# Mutating a minibinder against a DUF2116 zinc-ribbon protein

The target is a DUF2116 family Zn-ribbon domain-containing protein from Chitinophagaceae, and the sequence here may cover just one domain.

Target sequence: MKKKPHRCMSCKKHLTGRVDKKFCDDYCRSAFNNKKYIIERGLIRRVNYLLLKNRRILEALLAGSTSSISIMRNALASKGFQFGFCTHTWHAADGMKYFCCYDHAYSEPQNELLIIIRLHTKATATSIPYSES

The site of interest combines target strand residues (S67 to M72, L113, I115), loop residues (S65, T66, P109, Q110, E112) and helical residues (L61, A75, S78, K79).

The 83-residue starting binder: SEEEEIEEVLRRIERLFEEGKAFPEISIELQRLFLKDYPLAVKVVMRYYGYKSVEELRRKGKKSKGIRFEFTKDGDLIIKLVV

Structure prediction before any mutation:
Amino acid sequence: MKKKPHRCMSCKKHLTGRVDKKFCDDYCRSAFNNKKYIIERGLIRRVNYLLLKNRRILEALLAGSTSSISIMRNALASKGFQFGFCTHTWHAADGMKYFCCYDHAYSEPQNELLIIIRLHTKATATSIPYSES
Amino acid sequence: SEEEEIEEVLRRIERLFEEGKAFPEISIELQRLFLKDYPLAVKVVMRYYGYKSVEELRRKGKKSKGIRFEFTKDGDLIIKLVV
Repeated sequence: MKKKPHRCMSCKKHLTGRVDKKFCDDYCRSAFNNKKYIIERGLIRRVNYLLLKNRRILEALLAGSTSSISIMRNALASKGFQFGFCTHTWHAADGMKYFCCYDHAYSEPQNELLIIIRLHTKATATSIPYSES
Repeated sequence: SEEEEIEEVLRRIERLFEEGKAFPEISIELQRLFLKDYPLAVKVVMRYYGYKSVEELRRKGKKSKGIRFEFTKDGDLIIKLVV
């Protein structure tokens, strides 16, 4: 049974031996797996960073005893908010659709006009609506 | 006149508060109202609180419950519900 020579998935040198061999040695296998892992972790960390940044911006606006705020979309954008990065969406009993960053959320009931709220802990853990207000 | 415009806006704000609407609905209408003339909005908010200066406006927003009007350092209007 003849097949084309395989190349090491890490260093790209021609492999000898078994047709199912993927790496020259343990060093090449570890290097390949480490590179793959680093790339995967990088993508995940970037998304998490943007979600955390978004949450911090919303939290700062709601500081203290404030239960809700209204702000223009451009004003929130100027603070560095990254629209399109949220953990989940939630359709509240008030008929509004909220885009959630963990325990904080915004809705855009009218173009360019945002409503920002803090969510009940239950709403942040799942896509289940909170039970109050 | 400018005084008449301020008073008309204040009457509209009072009417909005009396209609029993929820905060999102009230705040949207208020934001639209103030976007038409931002310098007028500042004067209306000062008259609404009875303030004589912009400095006093900045300080009072922390002490009342209900609907508050605040301006950020960048000059953006924020409408808050404080319980």

All structures and binding outcomes here are computational estimates, and none has been measured. Mutations are always in the binder, and each mutant is compared with the baseline, the best design so far. The starting design cannot be placed reliably on the target.

## V54N

V54, in the fourth helix, has no known target partner and becomes a polar asparagine. In simulations of the complex, the mutant is predicted to bind less favorably than the baseline. Its placement is also uncertain, so contacts cannot say why.

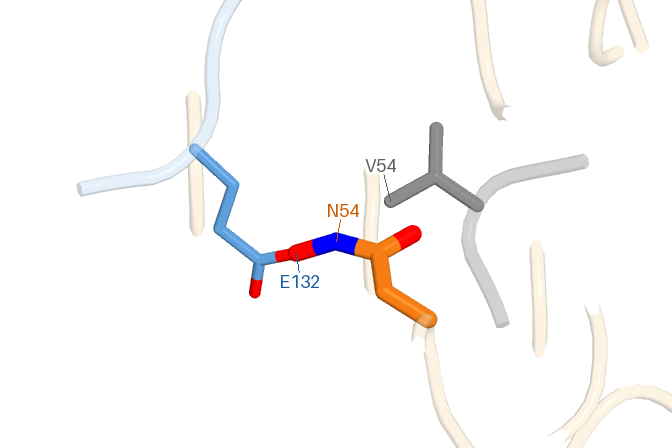
V54N near target E132, with the old binder laid onto the new pose (old side chain gray, new orange, target residues blue). Dashes in these pictures mark polar contacts in a single prediction; the text follows the consensus of the predictions, so the two can differ.

## K80S

This shortens a lysine in the second strand, whose contacts are unknown, and removes its charge. The short version is that predicted binding worsens. No dependable interface emerges, and K80 stays.

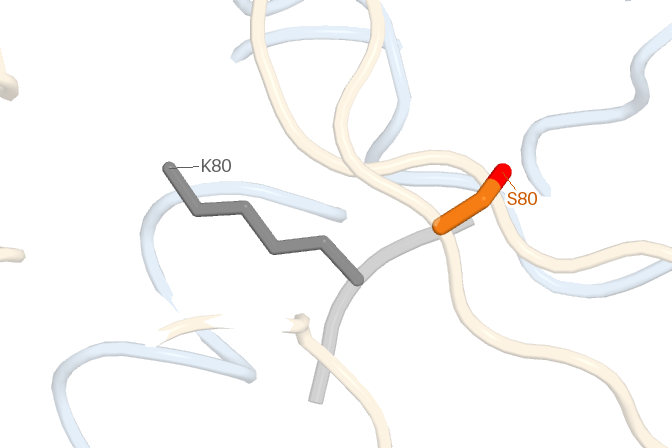
K80S, with the old binder laid onto the new pose and no target residue close enough to draw.

## F23M, I28G and V82L

Two hydrophobic residues change in the second helix and one in the second strand, none with established contacts. After these mutations, the binder is expected to bind more loosely, and it remains unplaced. Glycine tends to destabilize helices, but its effect is not isolated here.

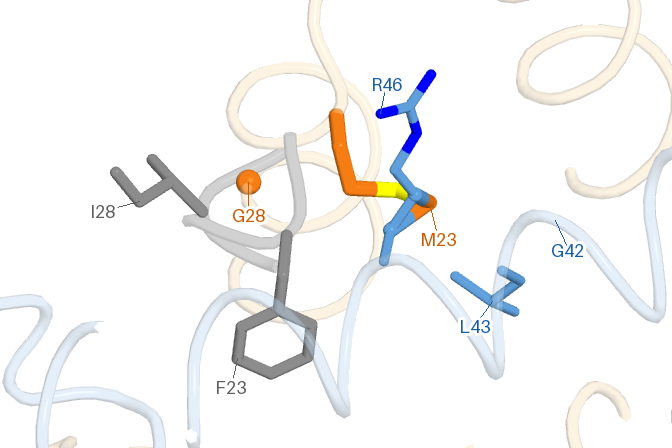
F23M and I28G near target G42, L43 and R46, with the old binder laid onto the new pose.

## F23E, K80F and L81V

The second helix trades a ring for an acid, while the second strand gains a ring and a valine. The old residues have no assignable partners. With these mutations, the modelled binder appears to bind less tightly. There is no trustworthy geometry to explain it.

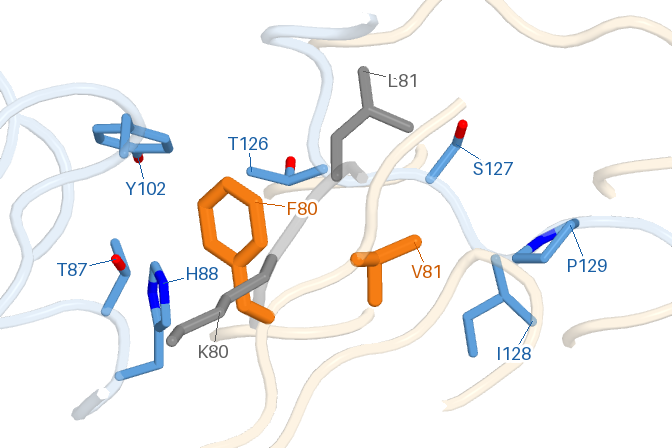
L81V and K80F near target T87, H88, Y102 and T126 to P129, with the old binder laid onto the new pose.

## Q31M, L35V and L81I

In the second helix, Q31 loses its amide and L35 shrinks, while strand residue L81 becomes its isomer. None has defined contacts. If these are introduced, the predicted verdict is impaired binding, again without a settled binding mode.

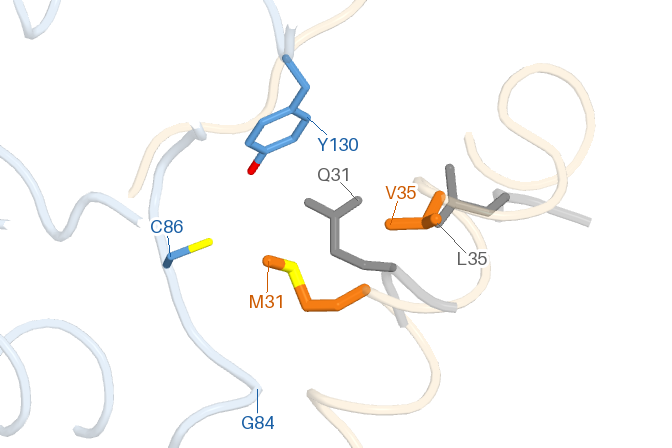
Q31M and L35V near target G84, C86 and Y130, with the old binder laid onto the new pose.

## S27Y, D74E and K80F

Aromatic rings enter the second helix and second strand, and a loop aspartate lengthens, all at positions without known partners. Our computations predict that the set weakens binding. The complex remains too uncertain to single out a cause.

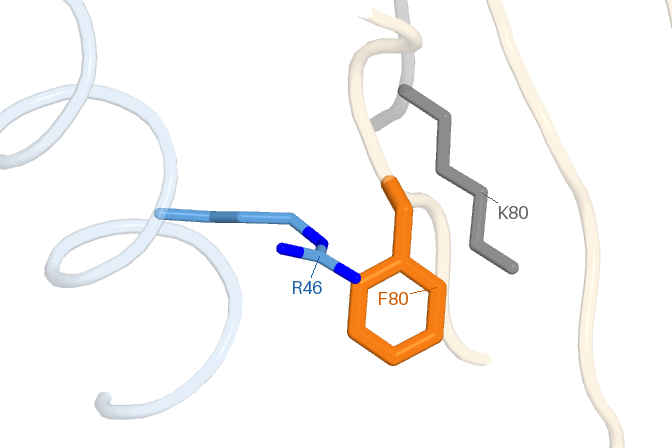
K80F near target R46, with the old binder laid onto the new pose.

## D76P

D76, whose contacts are undefined, lies early in the second strand. Simulated with the target, the proline mutant is predicted to bind less favorably than the baseline and finds no definite position. Proline lacks a backbone NH and may disturb the strand.

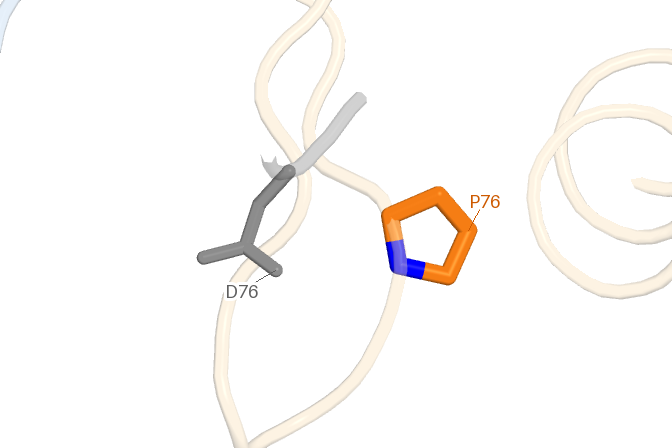
D76P, with the old binder laid onto the new pose and no target residue close enough to draw.

## S27R and L77V

A small serine in the second helix becomes a long cation, and a leucine in the second strand shrinks. Neither has an identified partner. In short, the prediction is worse binding, with no reliable contacts to account for it.

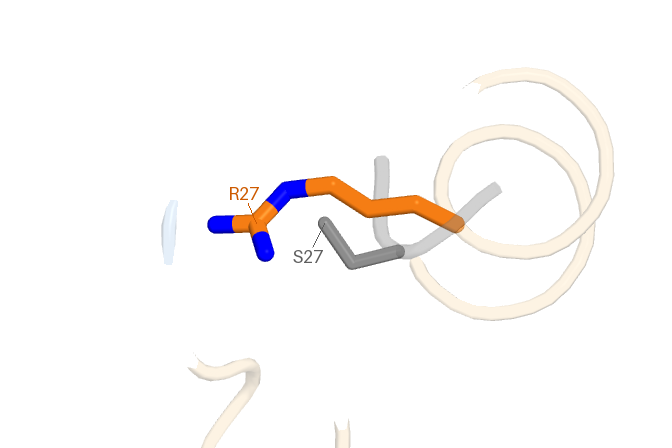
S27R, with the old binder laid onto the new pose and no target residue close enough to draw.

## K80Y

The strand lysine, still without assigned contacts, becomes tyrosine. After K80Y, the binder is expected to bind more loosely, and its location stays unresolved. Serine and tyrosine both do worse, so lysine's charge or flexibility may matter.

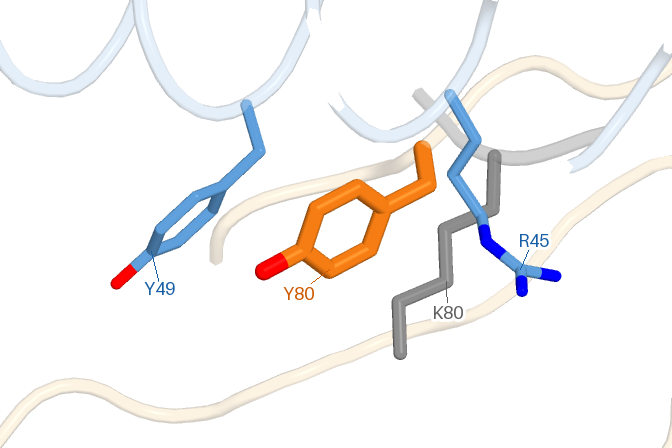
K80Y near target R45 and Y49, with the old binder laid onto the new pose.

## P24L, F34A and L81E

The second helix exchanges a proline for leucine and a phenylalanine for alanine, and the second strand gains an acid. The old residues have no defined partners. With these mutations, the modelled binder appears to bind far more tightly, and it becomes the baseline.

There is now an interface to read. Binder L24 rests against target P109 and I115, a good nonpolar match. Binder E81 pairs backbone to backbone with target S67 and S68, makes further hydrogen bonds to both, and lies against S68. A34 makes no lasting target contact.

I suspect that leucine supplies a hydrophobic anchor while glutamate suits the serine-rich strand edge. Backbone pairing does not require glutamate, however, and none of the three mutations can be credited alone.

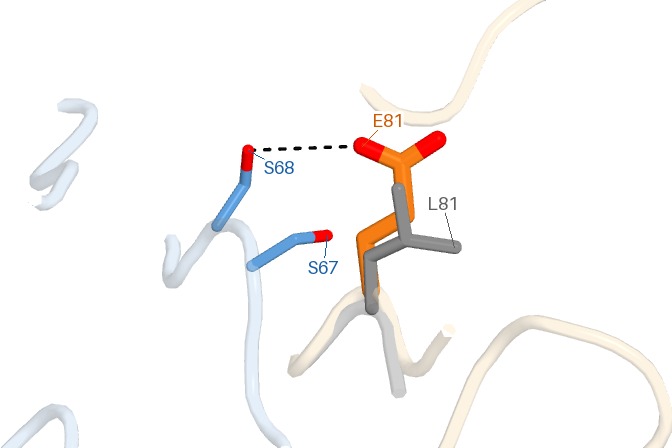
L81E with target S67 and S68.

## L35K

Binder L35, in the second helix, only grazes target M72. If lysine is introduced, the computed verdict is improved binding, and L35K is carried forward. K35 forms a salt bridge with target E112. The gain probably comes from exchanging a marginal hydrophobic contact for a complementary charge.

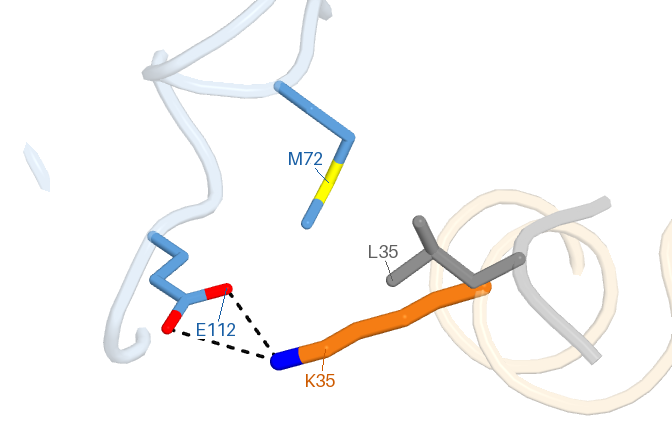
L35K with target M72 and E112.

## L24E, I28K and I78M

Binder L24 contacts target P109 and I115, binder I28 leans on target Q110, and binder I78, in the second strand, sits against target I69 and I71. The set is predicted to weaken binding greatly, so the baseline stands.

The mutant can no longer be placed reliably. Two charges on a packing face are a plausible cause, though methionine may also fit less well than branched isoleucine.

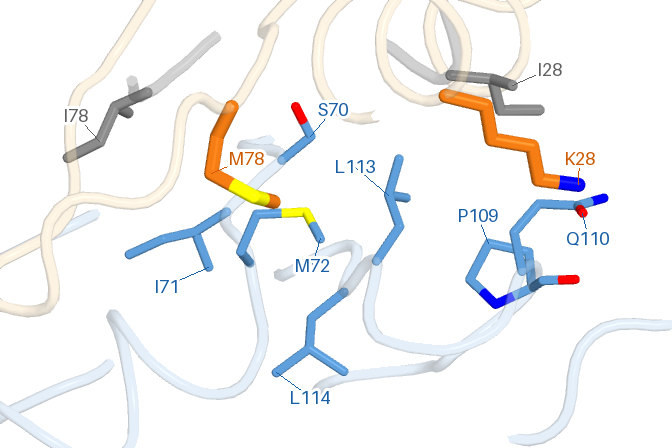
I78M and I28K laid onto the earlier design's pose, with target S70 to M72, P109, Q110, L113 and L114.

## F23Y

The ring of binder F23 lies against target S68, I69, S70 and I115, and tyrosine adds one hydroxyl. In simulations, this mutant is predicted to bind far less favorably than the baseline. It loses its defined position and is dropped. The ring probably occupies a snug spot with no room or hydrogen-bond partner for that hydroxyl.

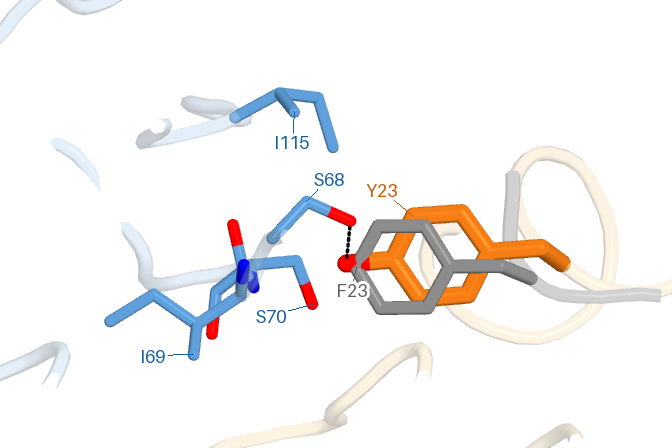
F23Y with target S68, I69, S70 and I115.

## F17M and V42R

F17 is in the first helix and V42 in the third, and neither holds a contact with the target. The upshot is better predicted binding, and both mutations join the baseline. The new residues make no persistent contact either, so the interface does not explain the gain. Altered core packing or overall charge might.

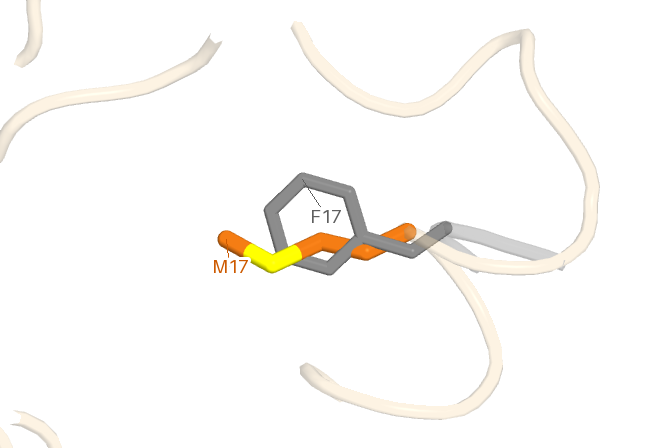
F17M, with no target residue close enough to draw.

## A22P, E25P and L30M

All three belong to the second helix, and none consistently touches the target. After these mutations, the binder is predicted to bind more tightly, and they are kept.

Again, no lasting contacts appear at the mutated positions. Proline is often tolerated in a helix's first turn, and here it might steady the segment carrying F23 and L24. L30M could equally be responsible.

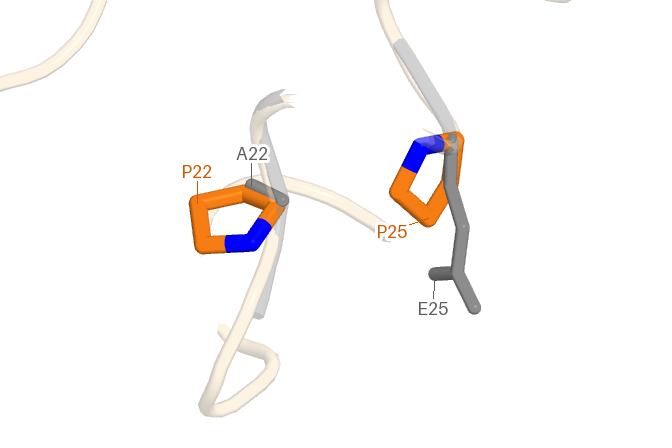
A22P and E25P, with no target residue close enough to draw.

## F23L, L24I and S27E

In the second helix, binder F23 covers target S68 to S70 and I115, binder L24 meets target P109 and I115, and binder S27 hydrogen-bonds to target S70. With these mutations, the modelled binder appears to bind much less tightly, so the baseline is unchanged.

The binding mode becomes uncertain. Losing the ring, reshaping the leucine and crowding S70 with a longer acid could each contribute.

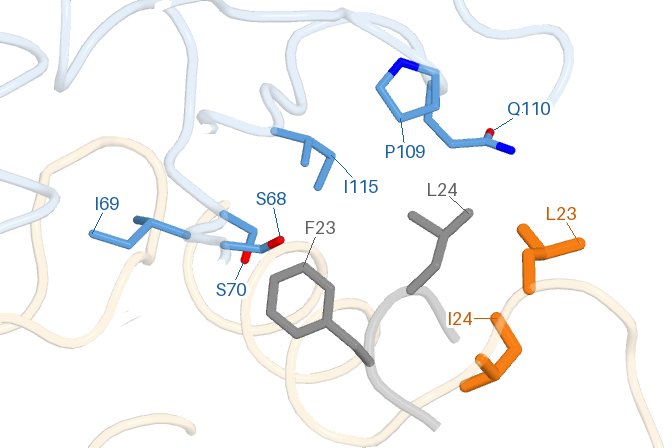
F23L and L24I laid onto the earlier design's pose, with target S68 to S70, P109, Q110 and I115.

## The final design

The best design carries F17M, A22P, P24L, E25P, L30M, F34A, L35K, V42R and L81E. It has a confidently modelled interface and is predicted to bind far better than the start.

Final sequence: SEEEEIEEVLRRIERLMEEGKPFLPISIEMQRLAKKDYPLARKVVMRYYGYKSVEELRRKGKKSKGIRFEFTKDGDLIIKEVV

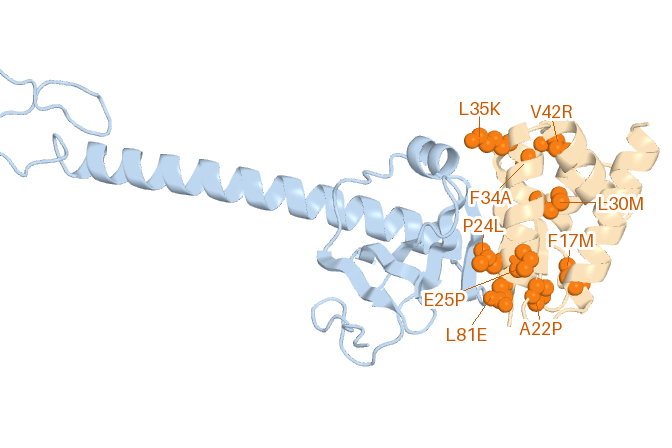
The final complex, with the target pale blue, the binder pale orange and side chains that differ from the start as orange spheres.

## What this target wants

The predictions favor a strand paired with the target's strand edge and a helix packed alongside. In the binder's strand, I79 pairs its backbone with target S70, and E81 with target S67 and S68. Hydrophobic I78 meets target I69 and I71, while the long K80 side chain lies along target T66 and I69.

The binder's helix needs nonpolar shape: phenylalanine at 23 over target S68 to S70 and I115, leucine at 24 against target P109 and I115, and isoleucine at 28 against target Q110 and L113. Binder S27 and Q31 supply hydrogen bonds to target S70, and Q31 also nestles against target I71, M72 and L113.

Complementary polar groups complete the interface. Binder K35 pairs with target E112, binder R32 hydrogen-bonds to target Q110, and binder D74 and D76 form salt bridges with target K79.

The clearest thing to avoid is tyrosine at binder position 23. The predictions also discourage charges at 24 and 28 and larger residues at 27, though those were tested only in combinations. Positions away from the interface are worth varying, since they too can improve predicted binding.